# Side-chain replacements in a minibinder for a Spo0A domain protein

The target is the sporulation initiation factor Spo0A C-terminal domain-containing protein from Lachnospiraceae.

Target sequence: METEIYFLLHSLGIGAKYRGFRYLAYGIALCMEDEDYLLRVSKTLYPKIAQTFQVSSSCVERDIRTAISVCWTRGNRDLLFSLSVHPVLTKPTNSEFFDILSSYIKYYRAFPACRQEA

Starting binder: SVIRYLALKAREQHPDAFREFMREHGGRLKTENMILFFFVAWLFQQGILTKEELAQLIEEGDAEDARAAQ

The predicted pose of the binder on its target:
């Protein structure tokens, strides 16, 4: 589980040196356990991450947004597009990013990545 | 980058698998980043690359990036 999430984040250009890496990895795992986190990220997901890492929810939101910007601006955009079942026409919001990644990992566990070829 | 390190190392270790992957799937992959990612994912799906080997490659890639950042 964690290894697949780490591989995915690194592949998108979000390395472990970014504080948002840890928040993304934990948040993706949470979203896979309970999809309700995706419905109300500011009221549920960010506070849970913030509690775990002993930081503010504002820090969580900011550091995740920075990590997504790294993915979007440093050239891994095409990979992100290939992971989503829906077109990604603009830089995703934090919640959209969690949805794309958690959905892909969920399918990767249930349906191997080879279904991506279609 | 870490993914580039992983993919090139895996290609080096499994050249026949890389040729098979590119023959079967390469026409659908538009960019190097897609080829790099989906090759590693395919090796994992096929059982050619274990979870432990993937974790090791990630660790090695992180160490390589850390040296480059000094």
């Amino acid at each position: 589980m964690e290894t697949e999430i780490y591989f995915l984040l690194h592949s998108l250009g979000i390395g472990a040196k970014y504080r948002g890496f840890r928040y993304l990895a934990y948040g993706i795992a949470l979203c896979m356990e309970d999809e309700d986190y995706l419905l109300r990220v500011s009221k549920t997901l960010y506070p849970k991450i913030a509690q775990t890492f002993q930081v503010s929810s504002s820090c969580v939101e900011r550091d995740i947004r920075t990590a997504i910007s790294v993915c979007w601006t440093r050239g891994n955009r095409d990979l992100l597009f290939s992971l989503s079942v829906h077109p990604v026409l603009t830089k995703p919001t934090n919640s959209e990013f969690f949805d794309i990644l958690s959905s892909y990992i969920k399918y990767y566990r249930a349906f191997p990545a080879c279904r991506q070829e279609a | 980058s870490v993914i580039r390190y992983l993919a090139l190392k895996a290609r080096e270790q499994h050249p026949d698998a890389f040729r098979e992957f590119m023959r079967e799937h390469g026409g659908r992959l538009k960019t190097e980043n897609m080829i790099l990612f989906f090759f590693v994912a395919w090796l994992f799906q096929q059982g050619i690359l274990t979870k432990e080997e993937l974790a090791q490659l990630i660790e090695e890639g992180d160490a390589e990036d850390a040296r480059a950042a000094q």

All structures and binding effects described here are computed predictions, not measurements.

## F37->L/I58->V

How does the starting binder, the initial baseline, respond to F37->L/I58->V?

Prediction: Predicted affinity decreases sharply. Binder F37, on helix 3, sits among target F7, L8, S11, L79, L83 and Y104, while binder I58, on helix 4, meets target F7. Smaller side chains probably underfill this largely hydrophobic site, though the variant cannot be placed reliably. Only improvements are carried forward, so the baseline stands.

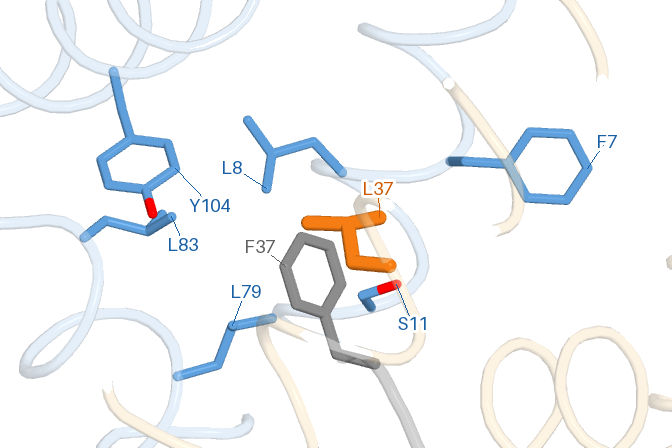
Binder F37->L, with the old side chain gray, the new one orange, and target residues including F7, L79 and Y104 blue. In every panel, a dashed line is a polar contact in that particular model; some don't hold up in repeat predictions, and the text doesn't count them.

## F38->Y/F44->L

What does F38->Y/F44->L do on helix 3?

Prediction: It is predicted to improve binding greatly and becomes the baseline. Binder Y38 keeps the phenylalanine's contacts with target L79 and S82, adds A110, F111 and P112, and hydrogen-bonds to the side chain and backbone of S82. Binder L44 only grazes target Y108, whereas F44 lay against E4 and Y108. The new hydroxyl plausibly drives the gain, but neither replacement is tested alone.

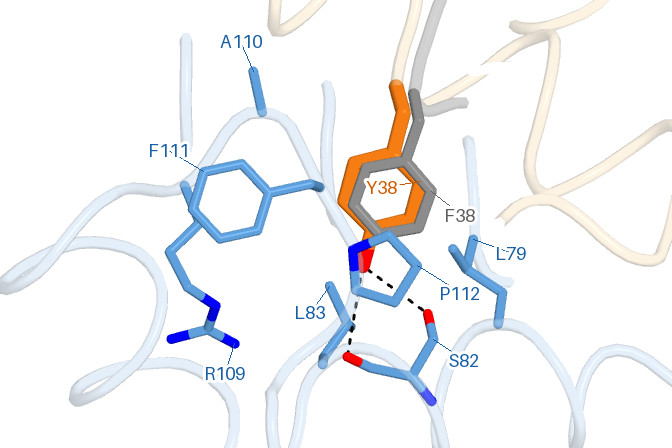
Binder F38->Y beside target L79, S82, A110, F111 and P112.

## F37->M/K51->Y

Does F37->M/K51->Y help or hurt?

Prediction: The pair is expected to hurt badly, and the resulting binding arrangement is uncertain. Methionine is hydrophobic but may be a poor substitute for the broad, rigid ring of binder F37. On helix 4, tyrosine cannot reproduce the baseline's salt bridge from binder K51 to target E4.

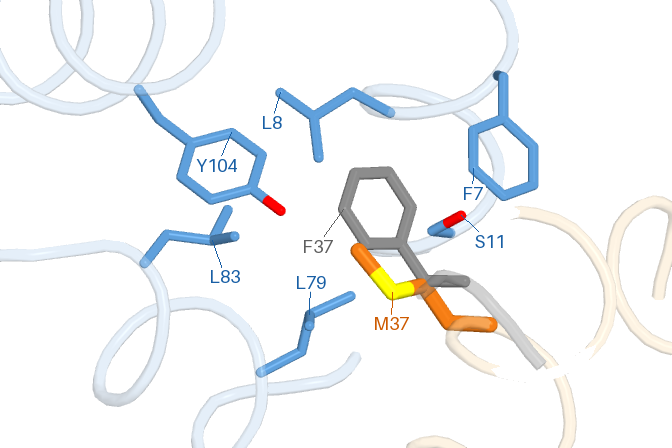
Binder F37->M among target F7, L8, L79, L83 and Y104.

## F37->D/V40->N

What follows from F37->D/V40->N?

Prediction: This variant is predicted to be severely damaging, and no dependable complex emerges. Binder F37 and V40 both cover target F7 in the baseline. Burying a carboxylate and an amide there would likely strip away their water with little compensation.

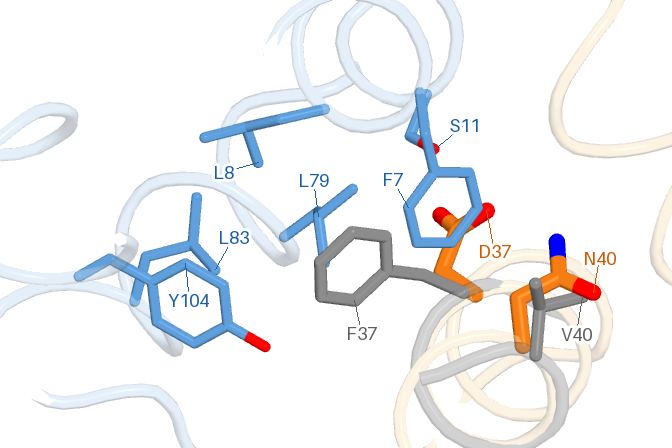
Binder F37->D/V40->N, overlaid on the baseline pose, with target F7, L8, L79 and Y104.

## M34->R/K51->R

How does the binder fare with M34->R/K51->R?

Prediction: Predicted affinity decreases. On helix 3, binder M34 touches target D78, L79 and P112; R34 forms salt bridges with target D78 and E117 but leaves L79 and P112. Binder R51 retains the bridge to target E4 while approaching the positively charged target R109. Lost hydrophobic contact and repulsion may outweigh the new charge pairs.

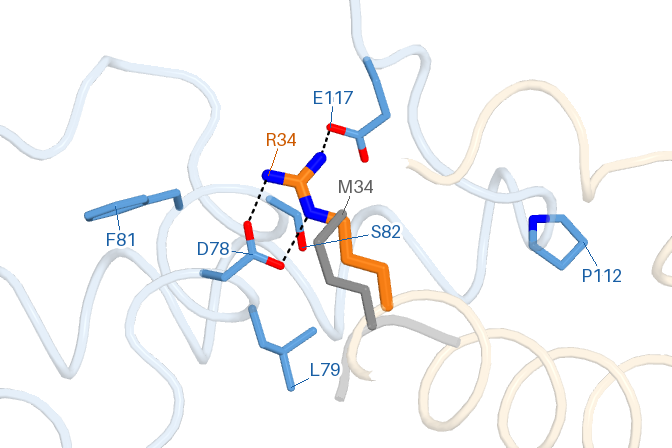
Binder M34->R near target D78, L79, P112 and E117.

## L29->M/I58->S

What is the effect of L29->M/I58->S?

Prediction: It is predicted to impair binding greatly. In the baseline, binder loop residue L29 rests on target P112, and binder I58 on target F7. Small, polar serine probably leaves that ring less covered, but the variant's placement is too uncertain to confirm this.

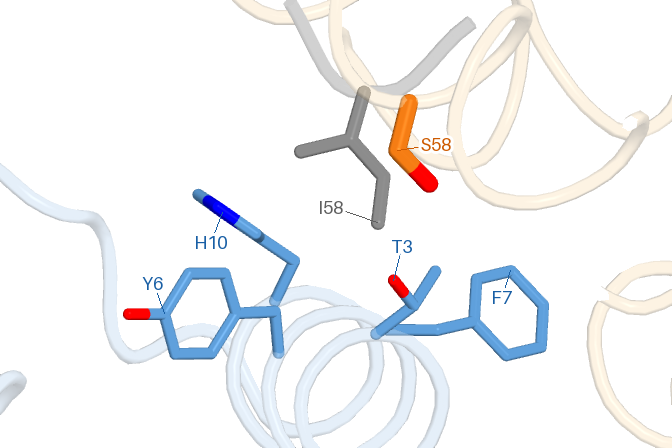
Binder I58->S with target T3, Y6, F7 and H10.

## Y38->R/A41->M

How does Y38->R/A41->M compare with the baseline?

Prediction: Predicted affinity falls steeply. Binder R38 hydrogen-bonds to target S82 and Y104 but loses the tyrosine's packing against L79, A110, F111 and P112. Binder M41 keeps the backbone hydrogen bond to target Y108 and reaches target F7, and the binder shifts. Hydrogen bonds apparently cannot replace the ring, although added bulk at position 41 may contribute.

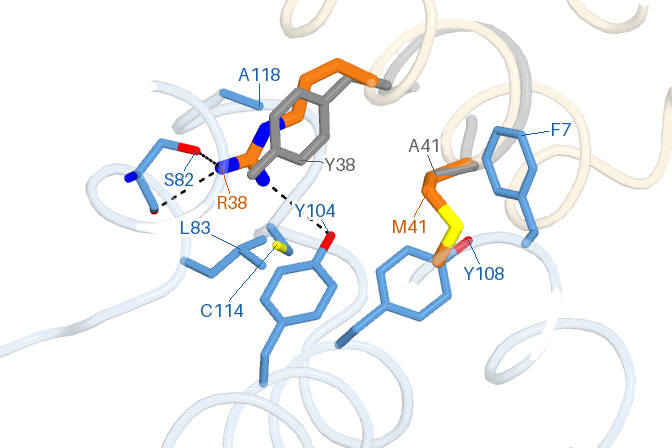
Binder Y38->R/A41->M beside target F7, S82, Y104 and Y108.

## I3->Y/M34->Q

What happens with I3->Y/M34->Q?

Prediction: These replacements are expected to hurt. On helix 1, binder I3 contacts target F7 and S11, whereas Y3 trades F7 for H10. Binder Q34 hydrogen-bonds to the backbone of target D78 but gives up methionine's packing, including that against target L79. Both surrender hydrophobic contact, a plausible cause of the decline.

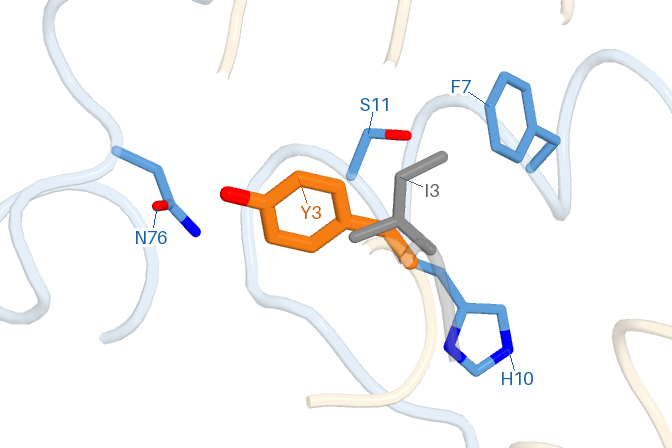
Binder I3->Y near target F7, H10 and S11.

## R28->W/L54->N

Which way does R28->W/L54->N move predicted affinity?

Prediction: Predicted affinity decreases substantially. On helix 2, binder W28 keeps arginine's contact with target F111 and adds A113. On helix 4, binder L54 spans target T3 and F7, but N54 reaches only T3. Uncovering F7, along with losses elsewhere, may cost more than the tryptophan supplies.

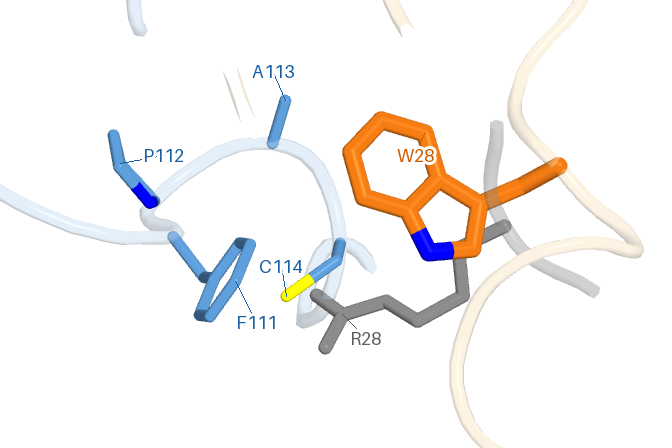
Binder R28->W alongside target F111, P112 and A113.

## I3->A/D62->E

What does I3->A/D62->E do to binding?

Prediction: The pair is predicted to be advantageous and joins the baseline. Binder A3 touches target H10 and S11, where isoleucine touched F7 and S11. On helix 4, binder E62 preserves aspartate's hydrogen bond to target H10. Alanine and glutamate both favor helices more than the residues they replace, which may help. The contacts themselves do not explain the gain, and some hydrogen bonds elsewhere disappear.

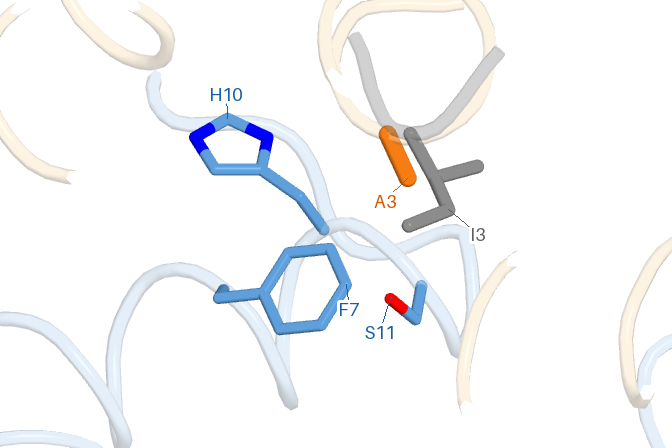
Binder I3->A facing target F7, H10 and S11.

## Y38->T/K51->S

How does the baseline respond to Y38->T/K51->S?

Prediction: The change is predicted to be highly damaging. Binder T38 merely brushes target Y104 and Y108, losing the tyrosine's packing and its hydrogen bonds to target S82. Binder S51 forfeits the salt bridge to target E4, and the binder repositions. Both side chains seem too short to reach the former partners.

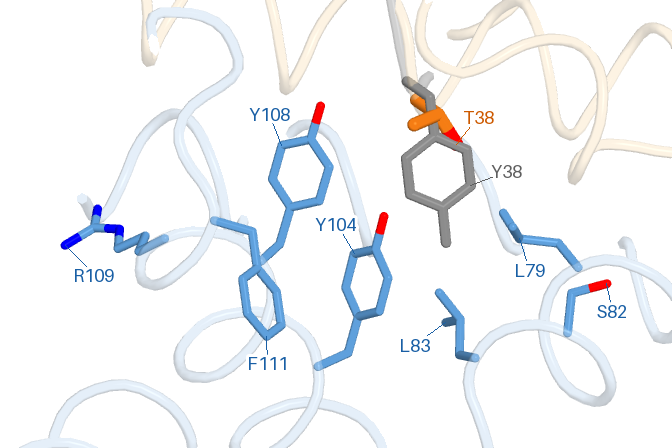
Binder Y38->T with target L79, S82, Y104 and Y108.

## R28->D/Y38->M

Is R28->D/Y38->M a gain or a loss?

Prediction: It is expected to hurt considerably. Binder R28 has only a marginal contact in this baseline, with target R115, and D28 has no lasting one. Binder M38 skims target F111 and P112 without hydrogen-bonding to S82, suggesting that hydrophobicity alone is insufficient here. The salt bridge from binder K51 to target E4 also disappears.

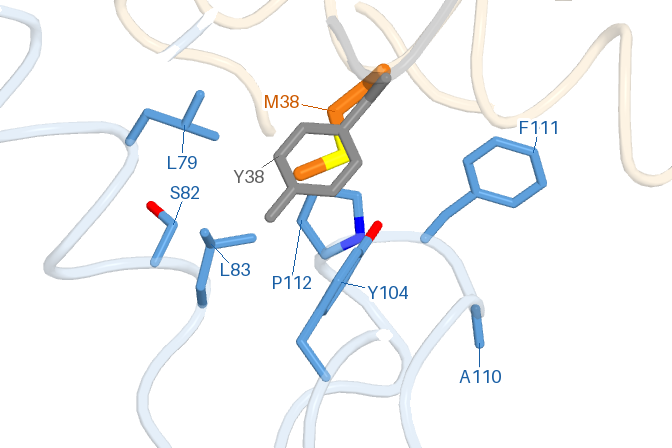
Binder Y38->M near target S82, F111 and P112.

## Y38->K/Q45->H

What results from Y38->K/Q45->H?

Prediction: Predicted affinity drops markedly. Binder K38 holds none of the tyrosine's contacts, and the binder settles differently. Binder H45 meets target P112, where glutamine only grazed A110. That addition seems small compensation for exchanging a well-seated ring for a flexible, charged chain.

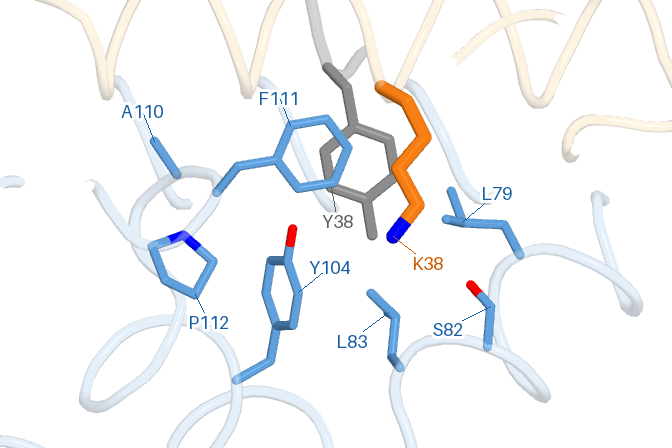
Binder Y38->K beside target L79, S82, A110 and P112.

## L6->A

What does L6->A do on helix 1?

Prediction: It is predicted to improve binding and is carried into the baseline. Binder L6 lies against target F7; A6 hardly reaches it, but binder A3 now contacts that ring. The gain belongs to this single replacement, perhaps because less bulk lets helix 1 fit better against the target.

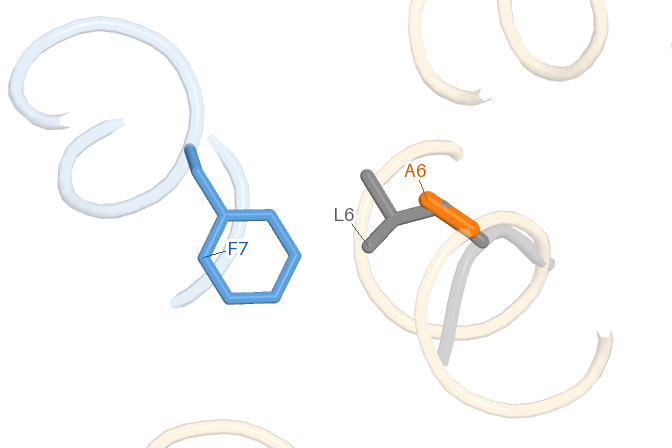
Binder L6->A next to target F7.

## F21->N/H25->Y

How does F21->N/H25->Y on helix 2 fare?

Prediction: The variant is predicted to impair binding severely and has no trustworthy placement. In the baseline, binder F21 and H25 only brush target A110 and F111, respectively, so direct contacts do not explain the loss. F21 might instead support the binder's own fold.

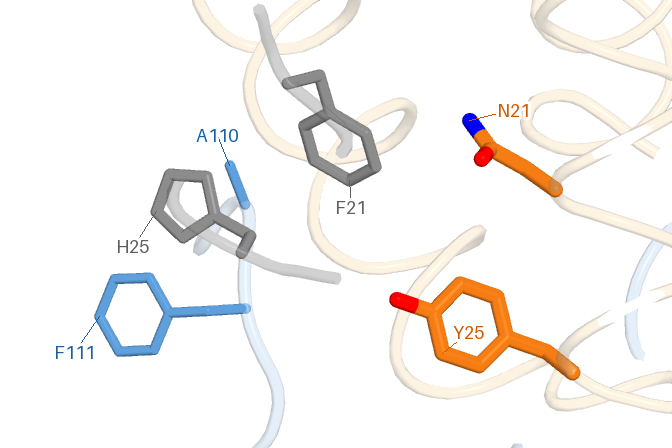
Binder F21->N/H25->Y, superimposed on the baseline pose, with target A110 and F111.

## Y38->R/W42->Y

What is expected of Y38->R/W42->Y?

Prediction: It is expected to hurt greatly. Binder R38 preserves hydrogen bonding to target S82 but loses the ring's packing, while binder Y42 loses tryptophan's contact with target A110. Both variants with arginine at 38 suggest that the ring matters, though neither isolates it.

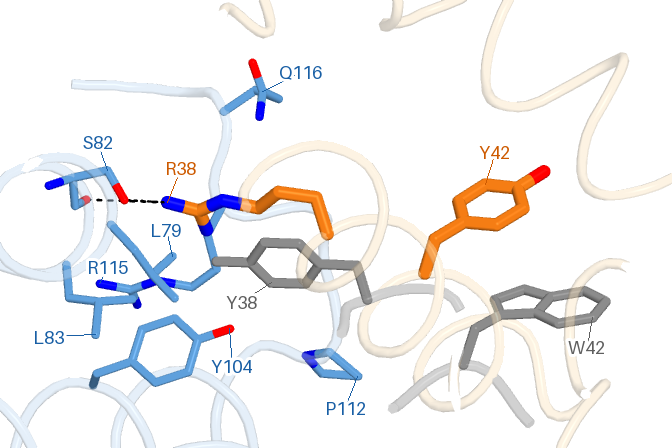
Binder Y38->R/W42->Y near target L79, S82, Y104 and P112.

## F37->Y/A41->F

Where does F37->Y/A41->F stand against the baseline?

Prediction: Predicted affinity is far lower. Binder Y37 gains a hydrogen bond to target Y104 but loses L83, and binder F41 contacts target R109 and A110 in place of alanine's Y108. Binder Y38 also loses its bond to the backbone of target S82. The extra bulk may disturb how helix 3 sits.

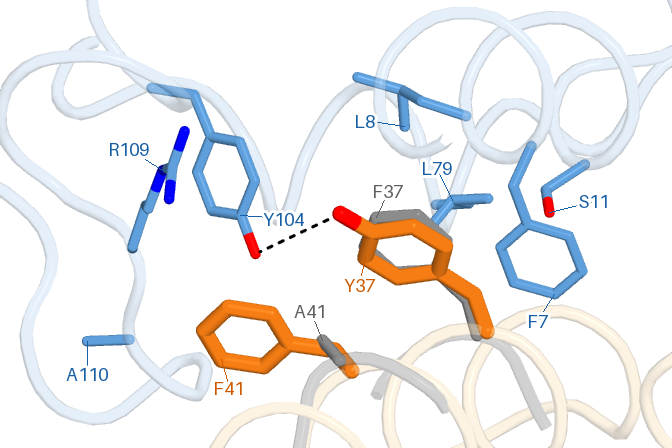
Binder F37->Y/A41->F among target F7, Y104, R109 and A110.

## A3->M/H25->Y

How does A3->M/H25->Y affect the complex?

Prediction: This pair is predicted to be strongly damaging. Binder M3 keeps target F7 and S11 but loses H10, while binder Y25 engages target F111 more fully than histidine. Binder N33 loses its hydrogen bond to the backbone of target S11. Crowding at position 3 is possible, but these modest changes leave the size of the loss unexplained.

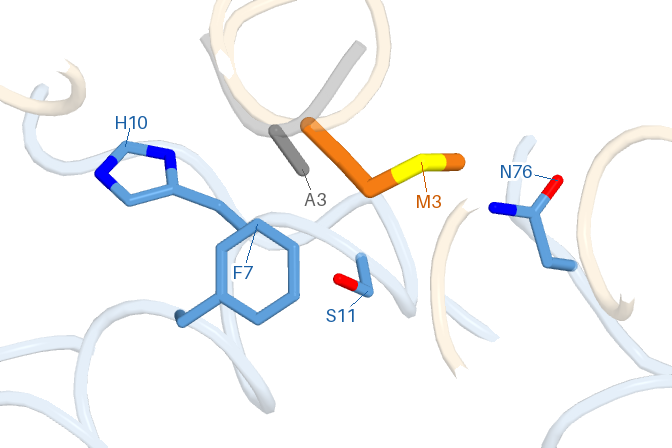
Binder A3->M with target F7, H10, S11 and N76.

## Q45->S/E62->P

What comes of Q45->S/E62->P?

Prediction: Predicted affinity decreases greatly, leaving the baseline unchanged. Binder Q45 lightly touches target Y108 and A110, and S45 only A110. Binder P62 loses glutamate's faint contacts with target H10 and A16. Such small losses explain little; proline, lacking a backbone hydrogen-bond donor, may disrupt helix 4.

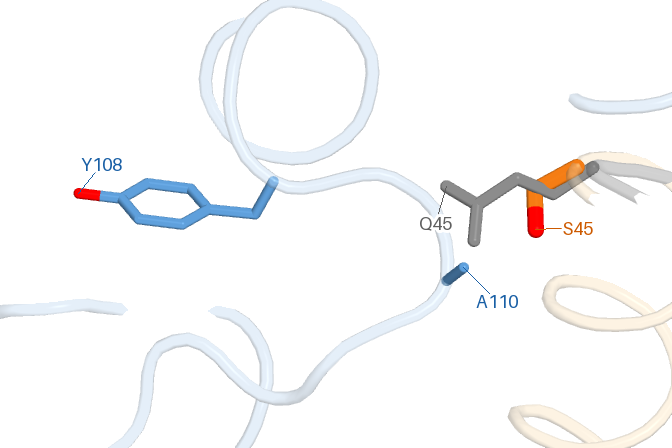
Binder Q45->S beside target Y108 and A110.

## F38->Y/F44->L/I3->A/D62->E/L6->A

The best design overall carries these replacements. It is predicted to bind far better than the start, with a confidently modelled interface.

Final binder: SVARYAALKAREQHPDAFREFMREHGGRLKTENMILFYFVAWLLQQGILTKEELAQLIEEGEAEDARAAQ

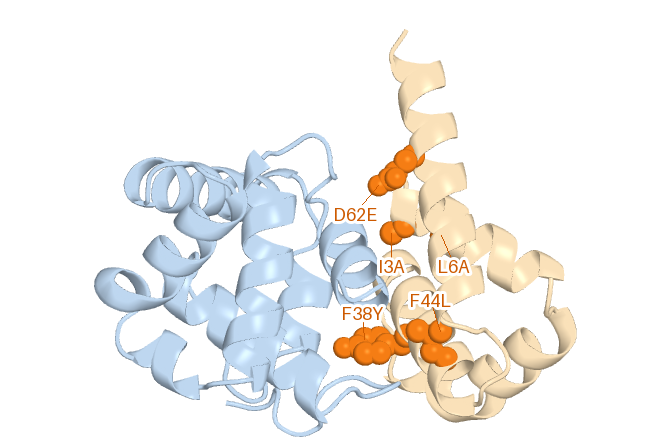
The final complex, with the target pale blue, the binder pale orange and side chains that differ from the start as orange spheres.

## What this target wants from a binder

The predictions favor an interface built around aromatic residues on binder helix 3. Phenylalanine at 37 fills the hydrophobic site lined by target F7, L8, L79, L83 and Y104. Tyrosine at 38 combines hydrogen bonds to target S82 with packing against the target's A110 to P112 loop.

Around them, the models favor hydrophobic side chains at binder 40, 54 and 58 to cover target F7, methionine at 34 against target L79, and lysine at 51 near target E4. Small alanines suit binder positions 3, 6 and 41.

The predictions disfavor replacing either central aromatic residue, making the hydrophobic contacts polar, or putting proline in helix 4. New salt bridges and hydrogen bonds do not rescue the variants that give up packing at binder 34, 37 or 38. Because only L6->A is tested alone, the other preferences are inferences from paired replacements.